An aspartate stands out in the binding site of this DUF3829 domain-containing protein from Flavobacterium: it meets both an arginine and a tyrosine near the end of a 70-residue minibinder, where three helices give way to a short tail. All structures here are computed, and the effect of each substitution is inferred from those predictions rather than measured.

Target sequence: MKKFFLSALLIGSLLACKNNTTISTSTSSLFNDDSNDSANNLISYYNAVIEYDSNASRMIDNLLNNDYNKLDEMIQAKQKTNALLTWTSFIGMNPSTNVGYGTNQINILQPEDYLDKNLSAKIKPLIEKVSQSFSETKKNYEELKKYYTNEDYKDDNWTKGSDLLGKINISSTEYYKNRDEFLRIIDTSVEEAEEKILEDHSIKEAILHAKKTLKTVDEMADLVADESTSIEAIEKTYTLLEKRLESSKSINQDKLKEQNKLEPFNSFYKAIEDIIGSIRKAKRDGEISDADYKDINYKYSYVISTYNRFVK

Starting binder: VSTEEQARIMLEMLKDKGEESLEEMAKIVEEVVAEGIDDEEERLRKLLKRLRAFIVWKAQRERNRMYIQF

Co-folded model of the target and the binder:
């Protein structure tokens, strides 16, 4: 059974290697050619949207996981509870729609600079809605914070609080809907571009090996996230993950060195070793406890970070 | 924004997310209906809470799977 995102994972190191040489202003001609330049433009734009989403969705997830239910309980009860609200979900820099560093930034609101006419026309309204939905969610959250900290709920019996929380629910849902539609529409094009770029690449073997390993980690993360999963149910995936770690030692280091990718490659497989260790602890416990789940899930996020550094 | 409007919007947004999401959405609706809650508002709030929990869970899984490309 194919997961619609997993086949798209191989392309980040080409972006990291090529941002200084391939992301240039294109001519005004329609994007209609199959060249590696076309594939590289598509991948660069895709990766910029993924980077934006990594930051923006984390903030929205934090709001929905940490604050939303506490506020909803207060609003339903029409009184404060003893829940602690820290109002920290949107702390930090807002994600920029100009993604990247220095002169190599990609404006995700301008897909026509990177994608063919037909694809960019479908994608532009989705990315505009993603950006708008983030901004609206943050705006209503900040209004709700002000309403709560000023104790204005005493004046209207929580009515404005209920309205703001409802708006937050809607705009955050619209964020996820439009992000997921972007991924669905671009998925096949990204797969085709990936295959073209990797066909003759000097570190193709290393990239494909890391991709297979990520697939196995994703399967493990799915199993661990399901509360009904027994310790026995993870054994096949755990054994496969150990095989991935062992076979990584056979990957040609000379090509990785030439690309300045040996250290990032080793860091990725060190993160794989670390998550294997956490899974082994859960196996020794005879069950996947809440503490085991939190540890594994934390390590899973780190695996993703090291992969992105390897392939950037 | 009413509970009913929120639930309707969330159901419409989830409708197009694929067969796995449709199956879970249908299961959530069936389970809430099967509880036999007489009060319409209480029933809608229960539905909304379940849908939101599913959306949050799915959004976190999707974010964790969004790797950059080579």
């Amino acid at each position: 059974m194919k997961k619609f995102f997993l086949s798209a994972l191989l392309i980040g190191s080409l972006l990291a290697c090529k941002n200084n040489t391939t992301i240039s202003t294109s001519t005004s001609s329609l994007f209609n050619d199959d060249s590696n330049d076309s594939a590289n433009n598509l991948i660069s734009y895709y990766n910029a949207v993924i980077e934006y989403d990594s930051n923006a969705s984390r903030m929205i997830d934090n709001l929905l996981n940490n604050d939303y239910n506490k506020l909803d309980e207060m609003i339903q009860a029409k009184q404060k509870t003893n829940a602690l609200l820290t109002w920290t979900s949107f702390i930090g820099m807002n994600p920029s729609t100009n993604v990247g560093y220095g002169t190599n930034q990609i404006n995700i609101l301008q897909p026509e600079d990177y994608l063919d006419k037909n694809l960019s026309a479908k994608i532009k309204p989705l990315i505009e809605k993603v950006s708008q939905s983030f901004s609206e969610t943050k705006k209503n959250y900040e209004e709700l914070k002000k309403y709560y900290t000023n104790e204005d709920y005493k004046d209207d019996n929580w009515t404005k609080g209920s309205d703001l929380l409802g708006k937050i629910n809607i705009s955050s849902t619209e964020y996820y809907k439009n992000r997921d539609e972007f991924l669905r529409i671009i998925d096949t094009s990204v797969e085709e571009a990936e295959e073209k770029i990797l066909e003759d690449h000097s570190i193709k073997e290393a990239i494909l090996h890391a991709k297979k390993t990520l697939k196995t980690v994703d399967e493990m993360a799915d199993l661990v996230a399901d509360e009904s999963t027994s310790i026995e149910a993870i054994e096949k995936t755990y054994t496969l993950l150990e095989k991935r770690l062992e076979s990584s030692k056979s990957i040609n280091q000379d090509k990785l060195k030439e690309q300045n990718k040996l250290e990032p490659f080793n860091s990725f497989y060190k993160a794989i070793e670390d998550i294997i260790g956490s899974i082994r602890k859960a196996k020794r416990d005879g069950e996947i406890s809440d503490a085991d789940y939190k540890d594994i899930n934390y390590k899973y996020s780190y695996v993703i970070s090291t992969y992105n550094r390897f392939v950037k | 924004v009413s509970t009913e409007e929120q639930a309707r919007i969330m159901l419409e947004m989830l409708k197009d997310k694929g067969e796995e999401s449709l199956e879970e959405m249908a299961k959530i609706v069936e389970e809430v209906v099967a509880e036999g809650i007489d009060d319409e508002e209480e029933r809608l709030r229960k539905l909304l809470k379940r849908l939101r929990a599913f959306i949050v869970w799915k959004a976190q899984r999707e974010r964790n799977r969004m790797y950059i490309q080579f």

Every substitution is in the binder, and each variant is compared with the parent, the best design up to that point.

Leu14Tyr, set against the starting parent, is predicted to bind better. The leucine, in helix 1, has no lasting contact, while the longer tyrosine just reaches target Thr173, Tyr176 and Lys177. Binder Glu62 also settles against target Asp180. These light additions may explain the gain, and Tyr14 is carried forward.

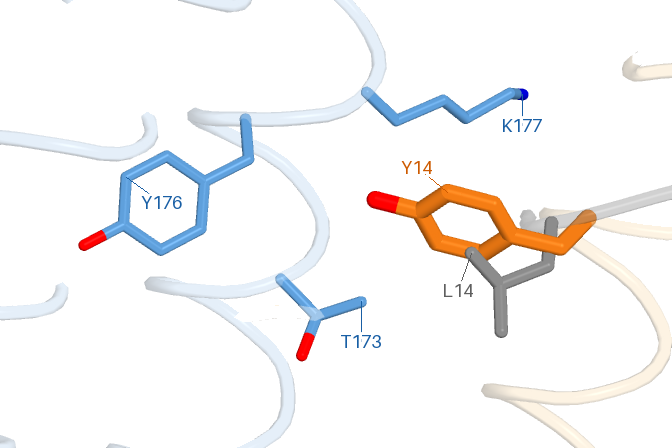
Leu14Tyr, with the old side chain gray, the new one orange, and target Thr173, Tyr176 and Lys177 blue. Only one of the repeated predictions is pictured each time, with dashes for its possible hydrogen bonds; the text follows the consensus of the predictions, so the two can differ.

Met10Leu/Arg63Lys is predicted to enhance affinity over the parent. In helix 1, position 10 shifts its packing from target Asn169 to Thr173. In helix 3, lysine keeps the arginine's salt bridge to target Asp61 and adds a hydrogen bond to Ser57. Either substitution could be responsible, and both are kept.

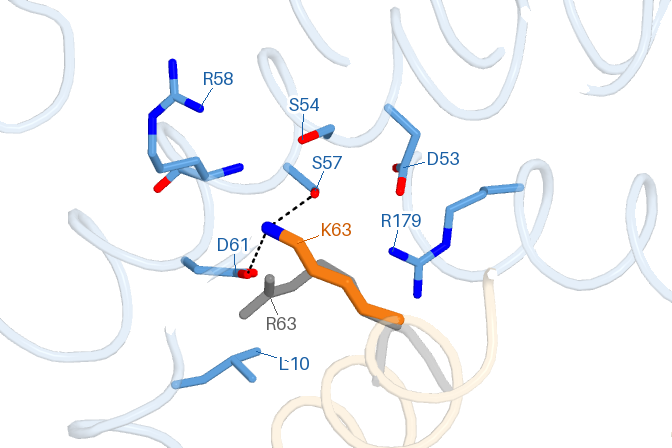
Arg63Lys with target Ser57, Arg58 and Asp61.

In models of the complex, Ile68Phe binds about as favorably as the parent. This tail position keeps its backbone hydrogen bond to target Asn308, while the ring gains target Ile50 and Glu51 and gives up Val311. Either large hydrophobic side chain seems to serve, and Ile68 stays.

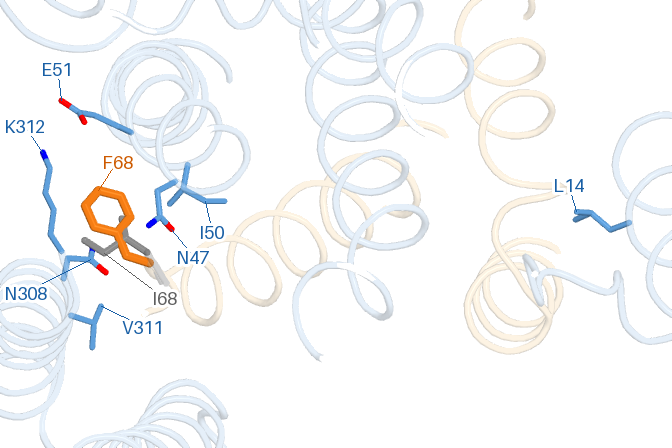
Ile68Phe among target Asn47, Ile50, Glu51, Asn308 and Val311.

The Lys17Glu/Met66His variant looks like a better binder than the parent in the predictions. Loop residue 17 leaves target Lys177 and forms a salt bridge with Arg184, despite the like charge of nearby Glu181. In the tail, histidine loses the methionine's packing against target Ile50, Asp53 and Arg179, keeps Leu183 and hydrogen-bonds to Asp187. The new polar pairings plausibly outweigh the lost packing, though their shares cannot be separated. Both substitutions join the parent.

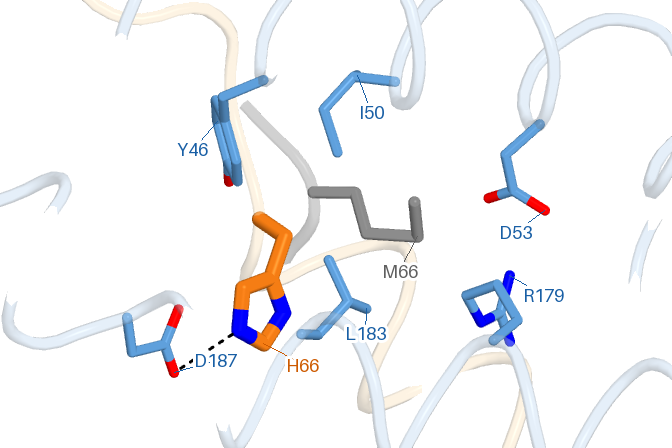
Met66His with target Ile50, Asp53, Arg179, Leu183 and Asp187.

With Leu11Glu/Arg45Gln, the binder is expected to hold the target about as firmly as the parent does. Glu11, in helix 1, lies against target Leu6, Leu9 and Leu10, where the leucine only grazes Leu10. Gln45, in helix 3, retains target Gln76 but loses the salt bridge to Asp72. Gains and losses may cancel, and neither substitution is kept.

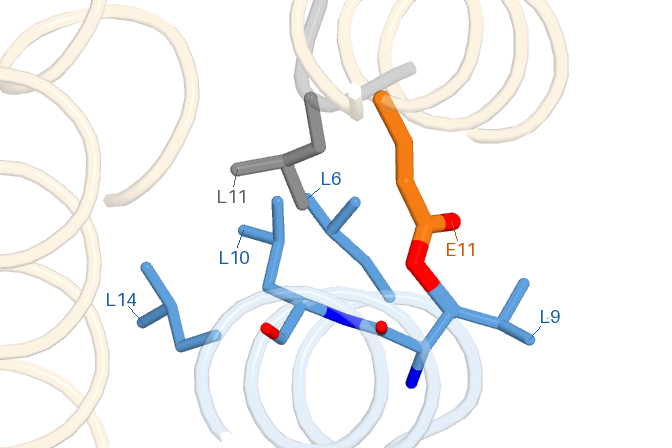
Leu11Glu beside target Leu6, Leu9 and Leu10.

Asn64Thr/His66Lys, set against the parent, is predicted to bind worse. Threonine, near the end of helix 3, loses the asparagine's contacts with target Tyr300 and Ile304. Lysine still touches target Leu183 but lacks the hydrogen bond to Asp187, so a positive charge does not appear to guarantee that pairing. Either loss could matter, and the parent stands.

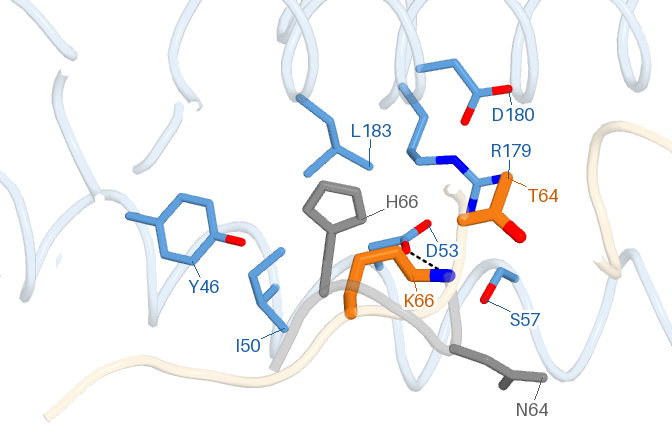
Asn64Thr/His66Lys with target Asp53, Arg179, Asp180 and Leu183.

Gln6Ala is predicted to reduce affinity sharply compared with the parent. The glutamine, in helix 1, rests against target Gly166 and Ile170 and hydrogen-bonds to Asn169, whereas alanine only brushes Asn169. In the tail, binder Tyr67 also loses target Asp218 and Ile304. Since this is a lone substitution, it suggests that glutamine's reach and amide help seat the whole binder. Gln6 stays.

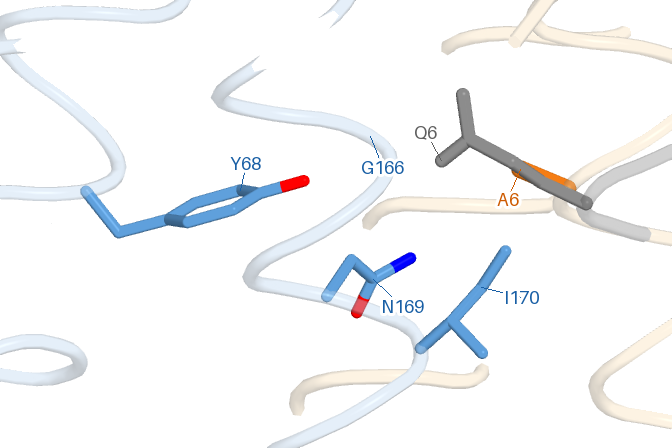
Gln6Ala with target Gly166, Asn169 and Ile170.

In the modelled complex, Lys63Tyr binds less favorably than the parent. The neutral ring gives up the salt bridge to target Asp61 and the hydrogen bond to Ser57, and only skims Asp53 and Arg179. The binder shifts, and its residues 64 to 66 each lose a contact. This polar patch appears to suit a flexible, positive side chain, and Lys63 remains.

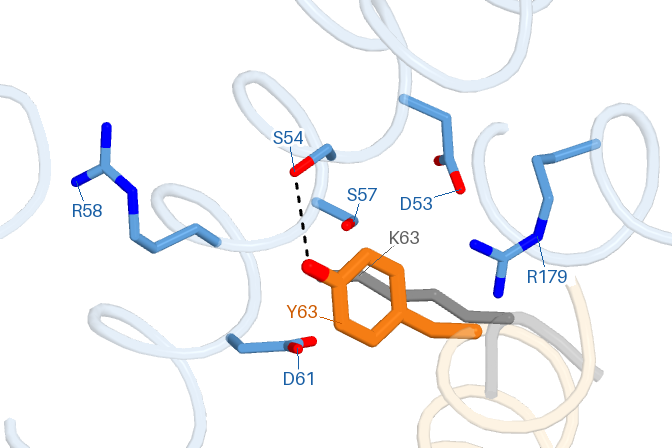
Lys63Tyr with target Asp53, Ser57, Asp61 and Arg179.

By prediction, the Gln6Lys/Glu62Tyr variant looks like a far worse binder than the parent. It removes the helix 1 amide that bonds to target Asn169 and the helix 3 glutamate that lies against Asp180. The variant cannot be placed reliably on the target, so no new contacts can be described. The result agrees with the sensitivity of position 6, but Tyr62 may contribute too. Both are dropped.

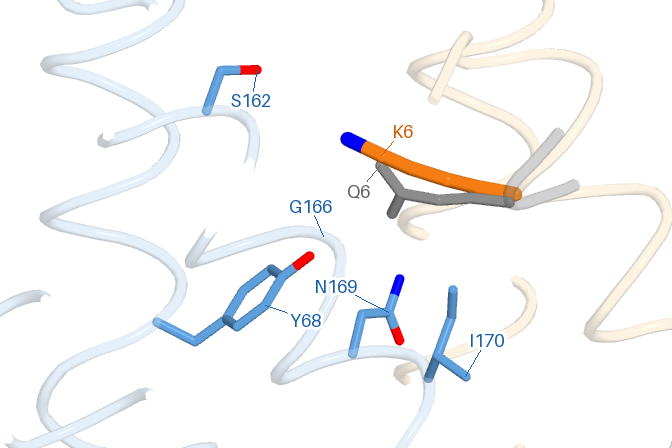
Gln6Lys with target Ser162, Gly166, Asn169 and Ile170.

With His66Arg/Ile68Gln, the binder is expected to hold the target less firmly than the parent does. Arginine trades the hydrogen bond to target Asp187 for a salt bridge to Asp53, but presses against the like-charged Arg179. Glutamine bonds to the backbone of target Asn47 while losing the isoleucine's packing with Ile50, Val311 and Lys312. Binder Lys63 also loses its polar partners. Repulsion and lost packing are both plausible costs, and neither substitution is retained.

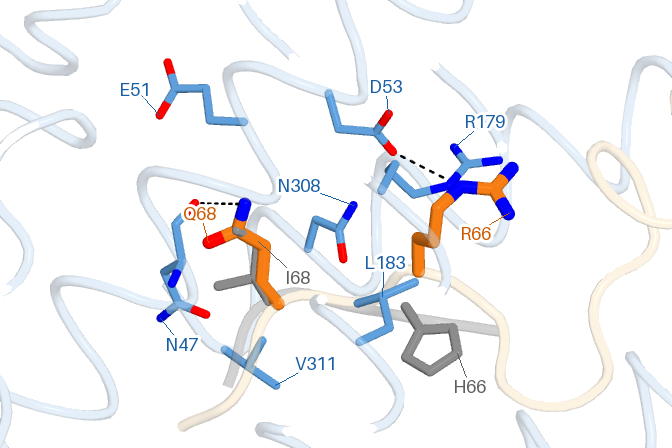
His66Arg/Ile68Gln with target Asn47, Asp53, Arg179 and Val311.

For Lys15Ser/Arg65Glu against the parent, the prediction is worse binding. Serine, in helix 1, gives up only a faint touch on target Cys17. At the end of helix 3, glutamate loses the arginine's hydrogen bond to the backbone of target Asp218 and replaces a salt bridge to Asp222 with a like-charge encounter. The charge reversal is the likelier cause, though it is not tested alone. The parent is unchanged.

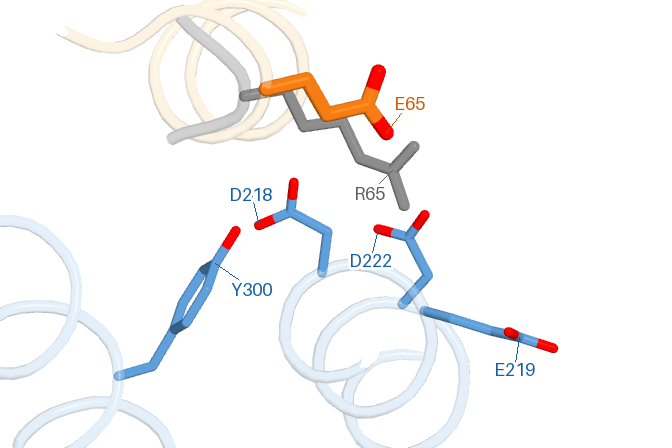
Arg65Glu with target Asp218, Glu219 and Asp222.

Glu19Tyr/Arg52Val is predicted to reduce affinity greatly relative to the parent. Position 19, in helix 2, loses a marginal contact with target Lys18. Valine, in helix 3, still meets target Tyr68 but cannot make the arginine's hydrogen bond to Asn69. The binder moves, gaining some contacts but parting its Gln6 from target Ile170 and its Lys63 from target Asp61. Arg52 may help set the orientation, although the pair leaves this unresolved. Neither substitution is kept.

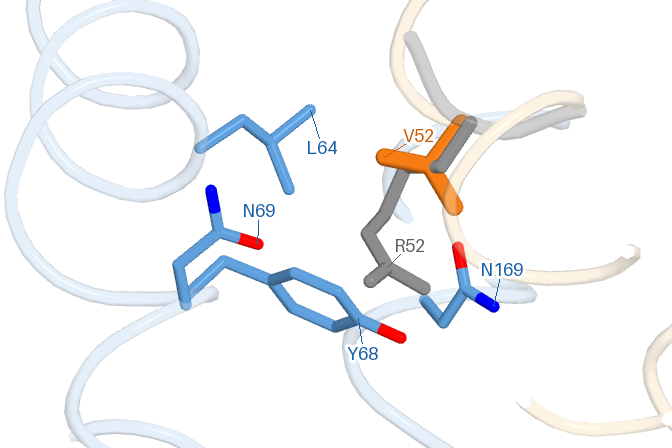
Arg52Val with target Leu64, Tyr68 and Asn69.

Modelled with the target, Val29Ile/Lys49Asp binds about as favorably as the parent. Isoleucine, in helix 2, loses the valine's contact with target Leu10. In helix 3, aspartate replaces an unengaged lysine and comes near target Asp72. Both look mildly unfavorable, so the contacts do not readily explain the even outcome. The parent stays.

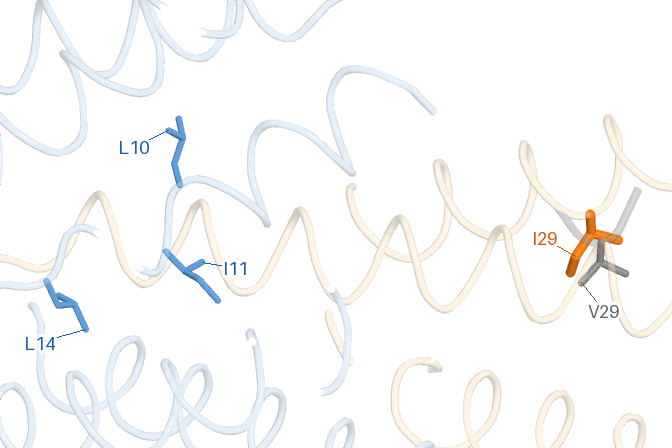
Val29Ile near target Leu10, Ile11 and Leu14.

The Val56Leu variant looks, in prediction, like neither a better nor a worse binder than the parent. Valine, in helix 3, only grazes target Leu64, Asn65 and Tyr176, while the longer leucine sits against Leu64 and Tyr176. Closer packing here apparently adds little, and Val56 is retained.

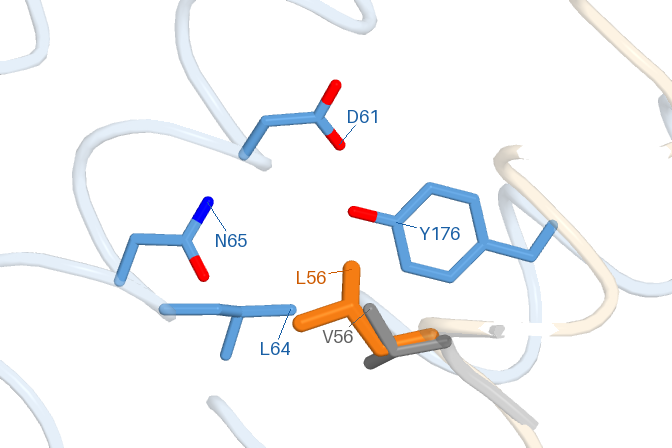
Val56Leu with target Leu64, Asn65 and Tyr176.

The best design overall carries Met10Leu/Leu14Tyr/Lys17Glu/Arg63Lys/Met66His. It is predicted to bind far better than the starting design, and its interface is modelled with confidence.

Final binder: VSTEEQARILLEMYKDEGEESLEEMAKIVEEVVAEGIDDEEERLRKLLKRLRAFIVWKAQREKNRHYIQF

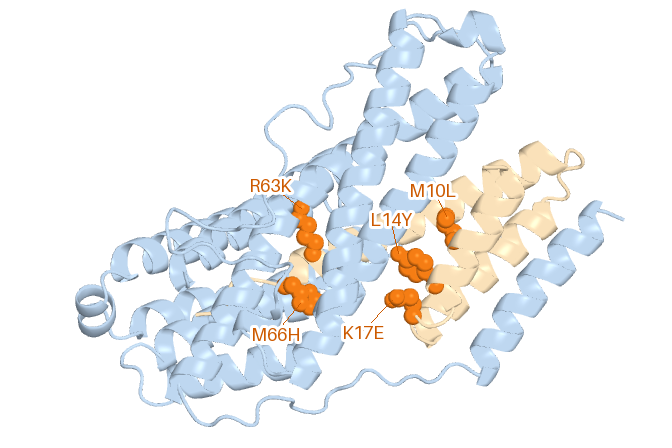
The whole final complex, with the target pale blue, the binder pale orange and the side chains that differ from the start as orange spheres.

The predictions favor a binder that engages this target through helix 1, helix 3 and the tail. In helix 1, the clearest preference is for glutamine at position 6, bonding to target Asn169. Tyrosine at 14 helps, and it joins leucine at 10 against target Thr173. Helix 3 does best with long, positive side chains: lysine at 63 for target Ser57 and Asp61 and, on evidence from paired substitutions, arginine at 52 for Asn69 and at 65 for Asp222. Glutamate at 17 and histidine at 66 are favored together, facing target Arg184 and Asp187.

In the tail, position 68 accepts isoleucine or phenylalanine. Binder Tyr67, Gln69 and Phe70 make extensive contacts, the last in a largely hydrophobic pocket, but are never varied. Extra packing at positions 11 and 56 brings no predicted gain in the variants tried. The predictions argue against shortening residue 6 or putting tyrosine at 63 and, less directly, against valine at 52, threonine at 64, an acid at 65, lysine or arginine at 66, and glutamine at 68.